Engineer: This site on the ferritin-like metal-binding protein YciE, from Eubacteriales, mixes charged side chains with nonpolar helical surface, so a binder must cover the greasy parts without leaving buried charges unpaired.

The target is: MQPISDSQMYGLFEELIITKRRQRMIEERLFQGMARPIHRKWMYERVQDQYKHERMIQEIANMYLNEEIKIDAIEHNTIPNYSIVQELGNRLEGVASNIQLMAHISQPIEDFKLYKMINSMMSDEYIYQTRLVKMLTEK

The starting nanobody, numbered sequentially along its chain, is: EVQLVESGGGLVQPGGSLTLSCAASGFTFSIFSMAWYRQAPGKKRELVAYIWSDDSTGYMKSVKGRFTISRDNAKNSVYLQMNSLRAEDTAVYYCAARDRKTFEFYWGQGTLVTVSS

In silico complex, binder last:
């Protein structure tokens, strides 16, 4: 098993931020299209979690690498417009991918504070996963 | 074995155009996100454009409207169309992919773009 280098960790933090920014844009669009108050509340909370997660990832990167992840100028041009049901299914796949990436990032981290921060973000992902399933199965 | 091979670099005058190509092999191309990075002399490598597996795209602010990233899953290729080139676009351009299973980041060897009058 090869250790994850600092250069590789930078790339993983970069990818996580980029991915979550795209997810947040999709989730903001979902929020605007949802009719049921509880679904709108859950999606709003998810959007707020995504802002929190980006700040947390930058803090983790700063503490682990002594670097800021520089991605401040990426603008998204196109995001496919799926139906709400299709997009909720896509968000479930995104949750699984986020958890896998965060678990991978956590492998070289021995600092307990940083580990707890990653676990907090993963817990938010599991809550969102549960809510997505409820949104897909409730009438 | 993952391979990324860039081509299309060269010398061009300001205001000109170039198309960069990246041929990929050794992985299931259609499920990967692909990116173009660039590195100018004395500077850190920076993300220029990103294309997700669903073909959504993102661009560095300074290149938006001038550069277009695209992919052809049948040819396992990703492209960067660069228009209205400026001197500050001079750099080595790298094609990149992220292996979703191993999380390794794969790079090509790069192709040089020089914009000078």
């Amino acid at each position: 098993m090869q250790p994850i280098s600092d250069s590789q960790m930078y790339g993983l933090f970069e990818e996580l931020i980029i991915t979550k920014r795209r997810q947040r844009m999709i989730e903001e669009r979902l929020f605007q299209g949802m009719a049921r108050p509880i679904h709108r509340k859950w999606m709003y909370e998810r959007v707020q979690d995504q802002y929190k997660h980006e700040r947390m990832i930058q803090e983790i990167a700063n503490m682990y690498l002594n670097e800021e992840i520089k991605i401040d100028a990426i603008e998204h041009n196109t995001i496919p417009n799926y139906s709400i049901v299709q997009e909720l299914g896509n968000r479930l796949e995104g949750v699984a991918s986020n958890i896998q990436l965060m678990a991978h990032i956590s492998q070289p981290i021995e600092d307990f504070k940083l580990y707890k921060m990653i676990n907090s973000m993963m817990s938010d992902e599991y809550i969102y996963q549960t809510r997505l399933v409820k949104m897909l199965t409730e009438k | 074995e993952v391979q990324l091979v860039e081509s299309g670099g060269g010398l061009v005058q300001p205001g000109g155009s170039l198309t960069l190509s990246c041929a990929a092999s050794g992985f299931t191309f259609s499920i990967f996100s692909m990116a173009w990075y660039r590195q100018a002399p004395g500077k850190k490598r920076e993300l220029v454009a990103y294309i997700w597996s669903d073909d959504s795209t993102g661009y560095m602010k300074s290149v938006k409207g001038r550069f277009t990233i695209s992919r052809d899953n049948a040819k396992n290729s990703v492209y960067l169309q660069m228009n209205s080139l400026r001197a500050e676009d001079t750099a080595v351009y790298y094609c990149a992919a992220r292996d979703r299973k191993t999380f390794e980041f794969y790079w090509g060897q790069g192709t040089l773009v020089t914009v000078s009058s």

Analyst: All structures and binding outcomes here are computed predictions, and none comes from an assay. At the start, the binder's CDR2 lies against target I18, R22 and the loop around H76. Its CDR3 reaches target E15 and the patch around L101, while framework residues meet target E14, E67 and E75.

Engineer: Does D54→L/S56→L in CDR2 make the nanobody a weaker binder?

Analyst: Yes, it is predicted to be weaker. Binder D54 forms a salt bridge with target R22, and binder S56 hydrogen-bonds to the same arginine. Leucines can do neither, which may be why no reliable pose emerges.

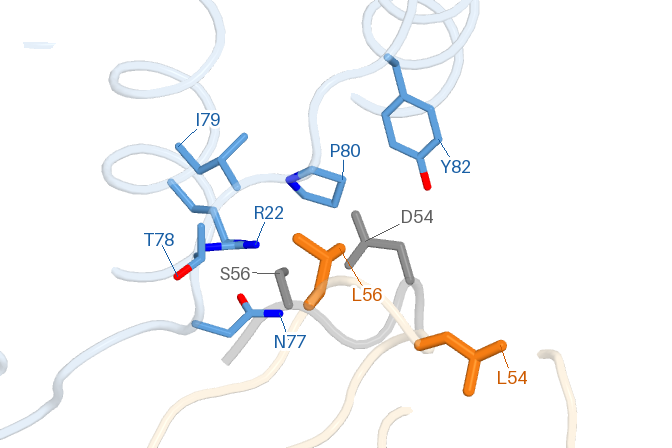
Binder D54→L/S56→L near target R22, I79 and P80, with old side chains gray, new ones orange and target residues blue. The close-ups each come from a single predicted structure, whose polar contacts are dashed; the discussion ignores those that don't recur across predictions.

Engineer: How would you categorise T57→H/G58→N?

Analyst: Affinity-reducing, by prediction. Binder H57 rests against target N77 but lacks threonine's backbone hydrogen bond to it. Binder N58 gains packing with target I74, apparently too little to compensate.

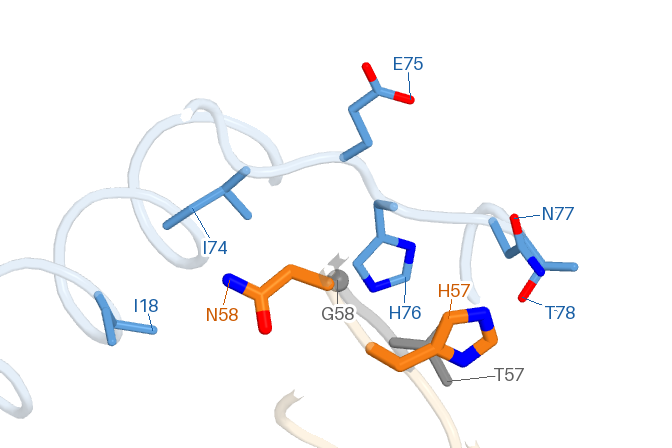
Binder T57→H/G58→N beside target I74, H76 and N77.

Engineer: Does D54→I/Y59→G improve recognition?

Analyst: No, predicted recognition is about the same. Binder I54 loses the salt bridge to target R22, while G59 keeps the backbone hydrogen bond to target E75. The pose shifts and binder W52 and T57 find new contacts, which may offset the loss.

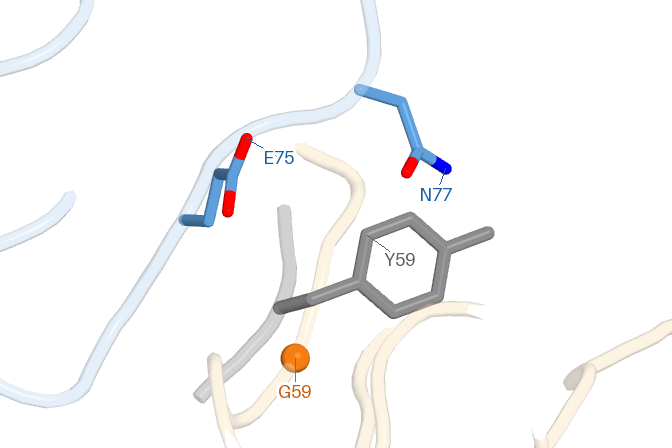
Binder Y59→G beside target E75 and N77.

Engineer: If D54→W/T57→L were the only difference from the start, would binding stay the same?

Analyst: No, it is expected to fall sharply, with no dependable pose. The original binder residues engage target R22 and N77, and bulky nonpolar replacements may fit poorly beside those polar partners.

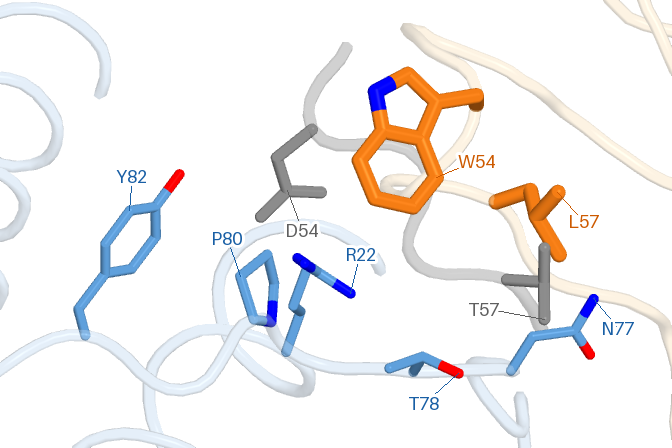
Binder D54→W/T57→L near target R22, N77 and P80.

Engineer: Would D54→V/F103→L be an upgrade?

Analyst: No, a large predicted downgrade, and the binder's placement is uncertain. Valine cannot pair with target R22. In CDR3, binder F103 nestles against target L12, Q100, L101 and H104, and leucine offers that patch less surface. Either loss could be responsible.

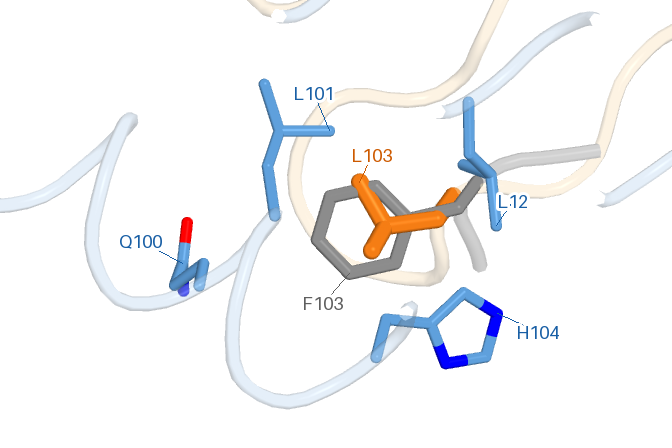
Binder F103→L among target L12, Q100, L101 and H104.

Engineer: With S33→A/W52→F, is binding tightened or loosened?

Analyst: Seemingly neither, as modelled. Binder position 33, in CDR1, has no lasting contact either way. At binder 52, the smaller ring stays on target R22 and trades I18 and H76 for T19, apparently an even exchange.

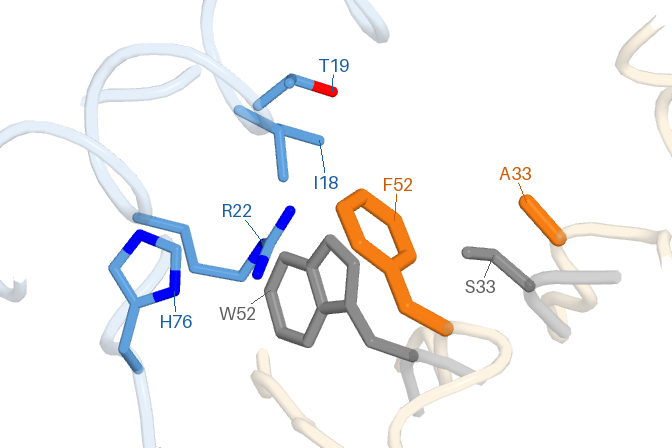
Binder S33→A/W52→F with target I18, T19, R22 and H76.

Engineer: Does W52→F/K101→E give a weaker binder?

Analyst: Not weaker, just about equivalent in the predictions. Binder F52 keeps target I18 and R22 but loses H76. The charge reversal at binder 101, in CDR3, involves no persistent target contact.

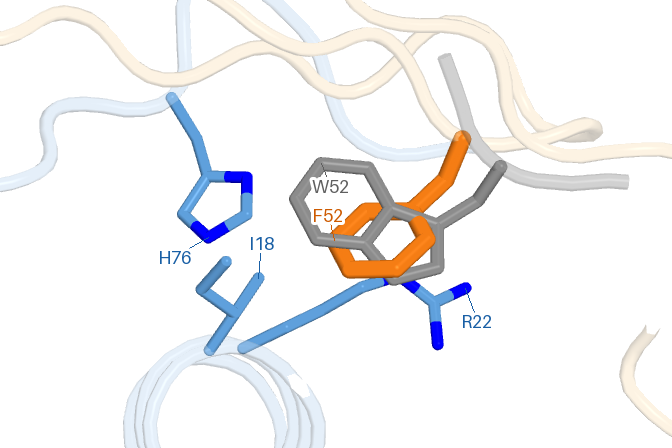
Binder W52→F beside target I18, R22 and H76.

Engineer: Is T57→V/R100→T affinity-enhancing, affinity-reducing or neutral?

Analyst: Affinity-reducing, as computed. Binder V57 retains the backbone bond to target N77 and adds contacts with T78, while binder 100, in CDR3, has no stable partner before or after. The cost may lie elsewhere: binder R98 loses its hydrogen bond to target G11, and binder E46 approaches the like charge of target D72.

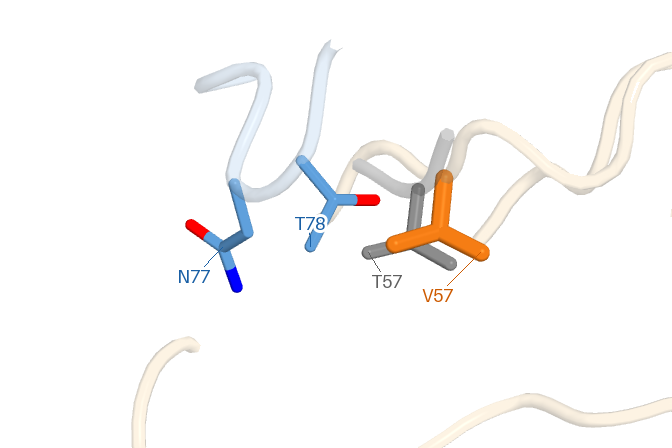
Binder T57→V beside target N77 and T78.

Engineer: Does S56→G/R98→Y confer better recognition?

Analyst: Yes, predicted recognition improves greatly, and this replaces the start as the working design. Binder G56 gives up the hydrogen bond to target R22 and only grazes it. In CDR3, Y98 still lies against target E15 but loses arginine's salt bridge and its bond to target G11, while binder F105 gains packing with target L12. The loops may settle more comfortably, though neither substitution can take the credit alone.

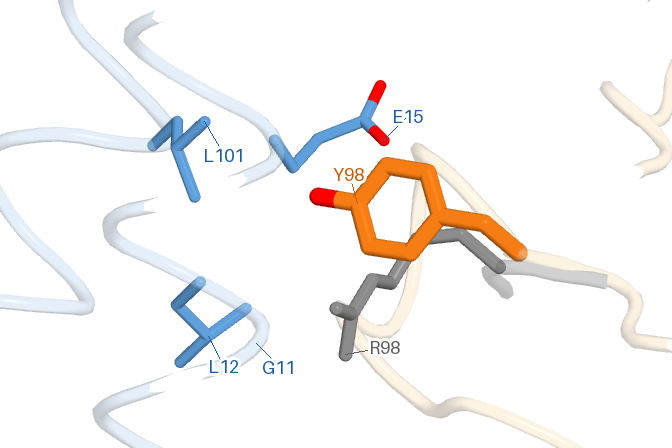
Binder R98→Y near target G11, L12 and E15.

Engineer: Would binding hold steady with D54→M/R100→N added to the working design?

Analyst: No, it is predicted to drop steeply. Binder M54 loses the bridge to target R22 and the packing with P80, and N100 loses a faint touch on target S97. Hydrogen bonds to target A73 and T78 also disappear, suggesting a looser hold on that loop.

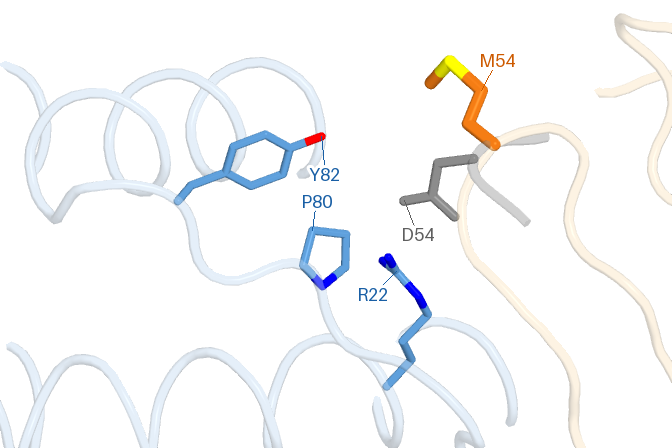
Binder D54→M near target R22, P80 and Y82.

Engineer: Suppose someone swaps in G56→L/F103→S. Is that an upgrade?

Analyst: No, a severe downgrade by prediction, leaving no trustworthy pose. Serine removes the binder ring that covers target Q100, L101 and H104, and leucine adds bulk near target R22. Both plausibly hurt.

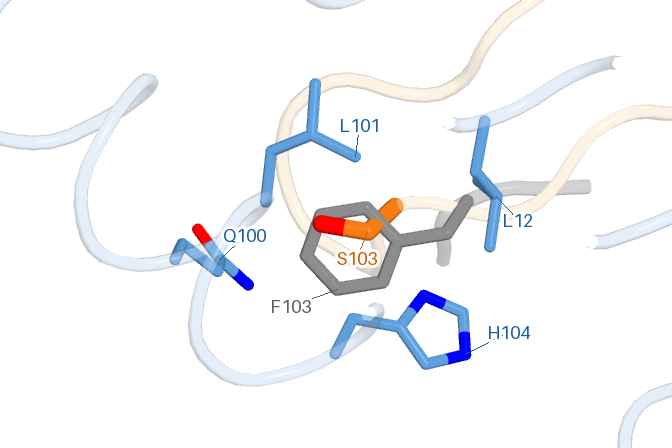
Binder F103→S among target L12, Q100, L101 and H104.

Engineer: Does G58→A/Y98→K tighten or loosen binding?

Analyst: It tightens predicted binding, so both substitutions join G56 in the working design. Binder K98 replaces tyrosine's packing against target E15 with a salt bridge. Binder A58, like glycine, only brushes the target, now including I18, and framework L47 moves from target I18 to E14. The restored charge pair is a plausible contributor, but its effect is not separated from alanine's.

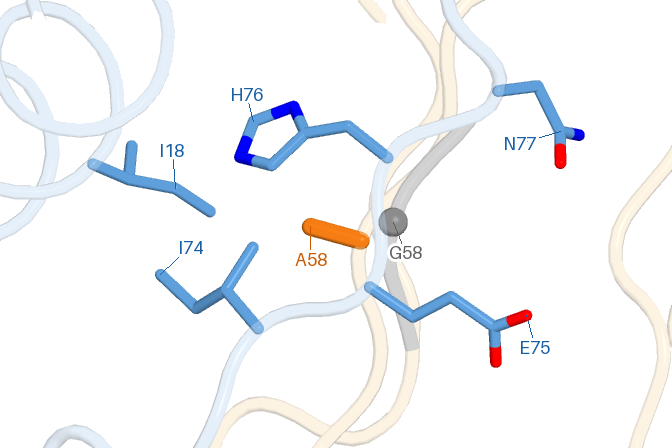
Binder G58→A near target I18, I74 and E75.

Engineer: Is the binder weaker with W52→F/R100→K?

Analyst: Yes, weaker in the predictions. Binder F52 keeps target I18, R22 and H76 and adds T19, while K100 loses only a marginal contact with target S97. These contacts do not explain the decline. Phenylalanine's tolerance in earlier designs casts some suspicion on the loss of arginine.

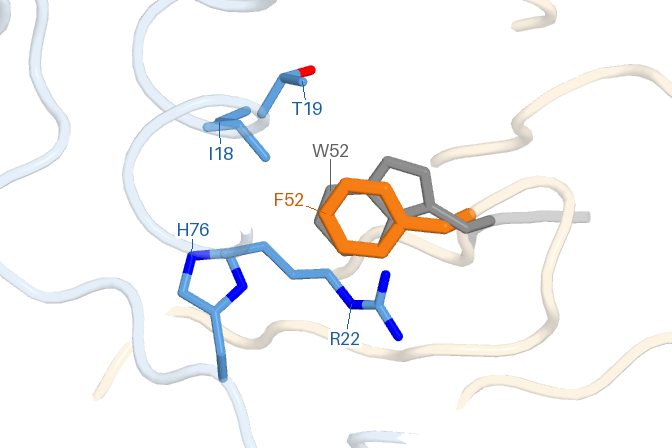
Binder W52→F beside target I18, T19, R22 and H76.

Engineer: Which category fits W52→Y/D55→G?

Analyst: Affinity-neutral, as modelled, so it is not carried forward. Binder Y52 loses target I18 but hydrogen-bonds to H76, and G55 skims target T78 where aspartate has no regular contact. Binder R100 gains bonds to target E15 and S97, without net benefit.

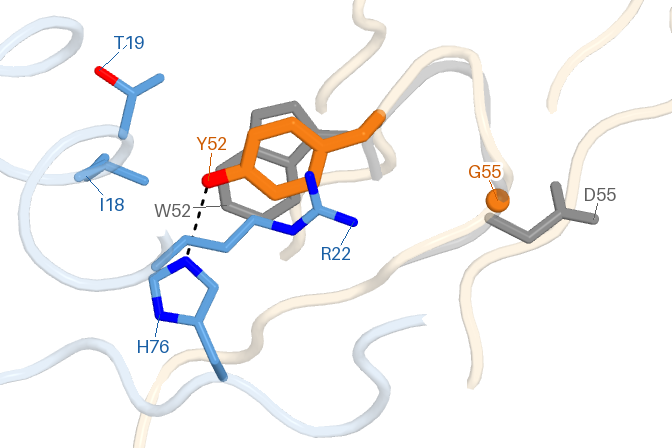
Binder W52→Y/D55→G with target I18, R22 and H76.

Engineer: Does G56→R/R100→F improve recognition of the target?

Analyst: No, computed recognition worsens greatly. Binder R56 forms a salt bridge with target E87, but sits close to the positive charges of target R22 and R91. Repulsion and added bulk may outweigh both that bridge and the new packing of binder F100 against target E15.

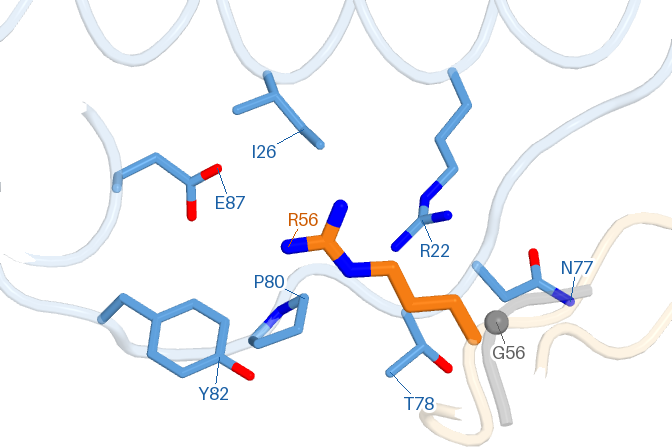
Binder G56→R near target R22, P80 and E87.

Engineer: With only D55→G/K98→F changed, would binding remain the same?

Analyst: Yes, it is expected to stay about level, and the working design stands. Binder 55 remains out of contact. Binder F98 exchanges the salt bridge for packing against target L12 and E15, while binder R100 takes over the pairing with E15, which may compensate.

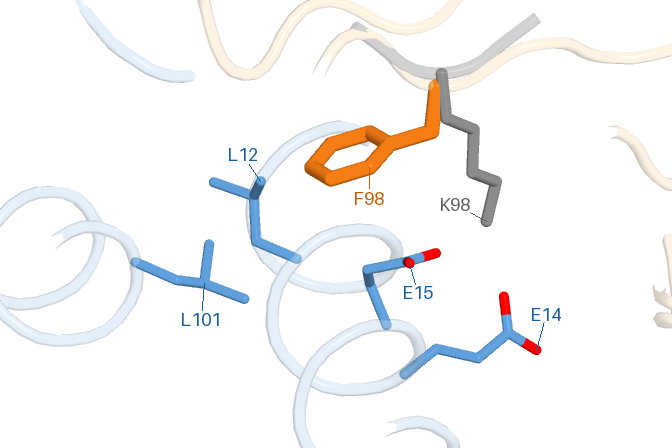
Binder K98→F near target L12, E14 and E15.

Engineer: Would swapping in G56→I/F103→Y be an upgrade?

Analyst: No, a predicted downgrade. Binder I56 presses against target R22 and P80, where glycine only grazes R22. Binder Y103 keeps phenylalanine's packing and adds a hydrogen bond to the backbone of target S97. Added contacts do not account for a loss, though crowding at 56 would fit the other bulky substitutions there.

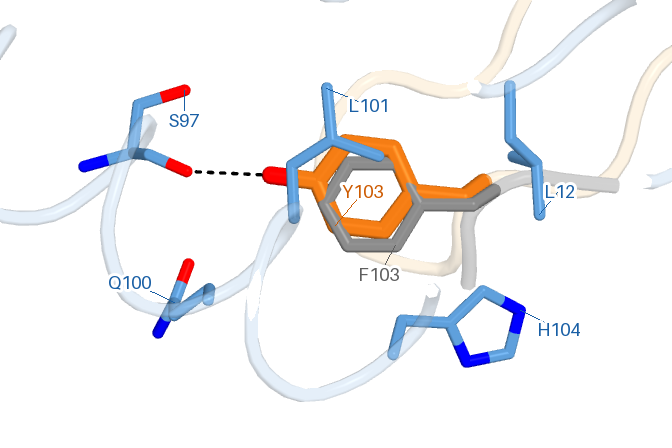
Binder F103→Y among target S97, Q100, L101 and H104.

Engineer: Which design is best overall?

Analyst: The one carrying S56→G/G58→A/R98→K, which has a confidently modelled interface and is predicted to bind far better than the start.

Its sequence is: EVQLVESGGGLVQPGGSLTLSCAASGFTFSIFSMAWYRQAPGKKRELVAYIWSDDGTAYMKSVKGRFTISRDNAKNSVYLQMNSLRAEDTAVYYCAAKDRKTFEFYWGQGTLVTVSS

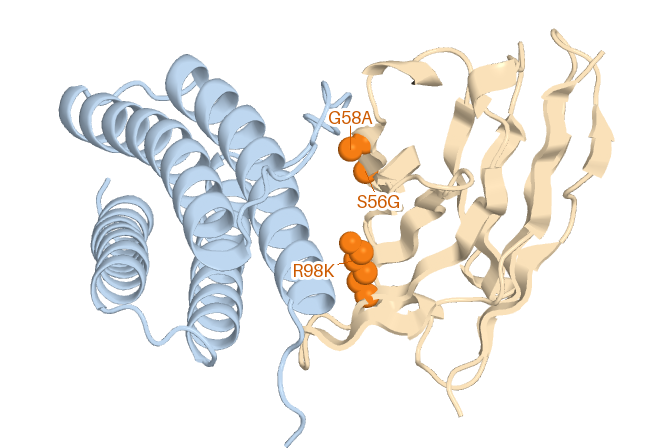
The whole final complex, with the target pale blue, the binder pale orange and the side chains that differ from the start as orange spheres.

Engineer: What does this target want from a binder?

Analyst: The predictions favor aromatic packing flanked by complementary charges. Binder 103 suits phenylalanine against target Q100, L101 and H104. Binder 52 keeps a ring against target R22, with tryptophan retained and smaller aromatics sometimes equivalent. Binder D54 pairs with target R22 and K98 with target E15, although aromatics also serve at 98. Around these, binder Y37 and L47 meet target E14, Y50 and F105 cover the helix around target E15, and K44 pairs with target E67.

They also favor small residues at binder 56 and 58, namely glycine and alanine. Avoid bulk or positive charge at 56 and loss of the ring at 103. Nonpolar replacements for D54 accompany poorer predicted binding except where the pose shifts, and every design altering T57 or R100 fares worse. Because the substitutions come in pairs, each of these preferences is an inference.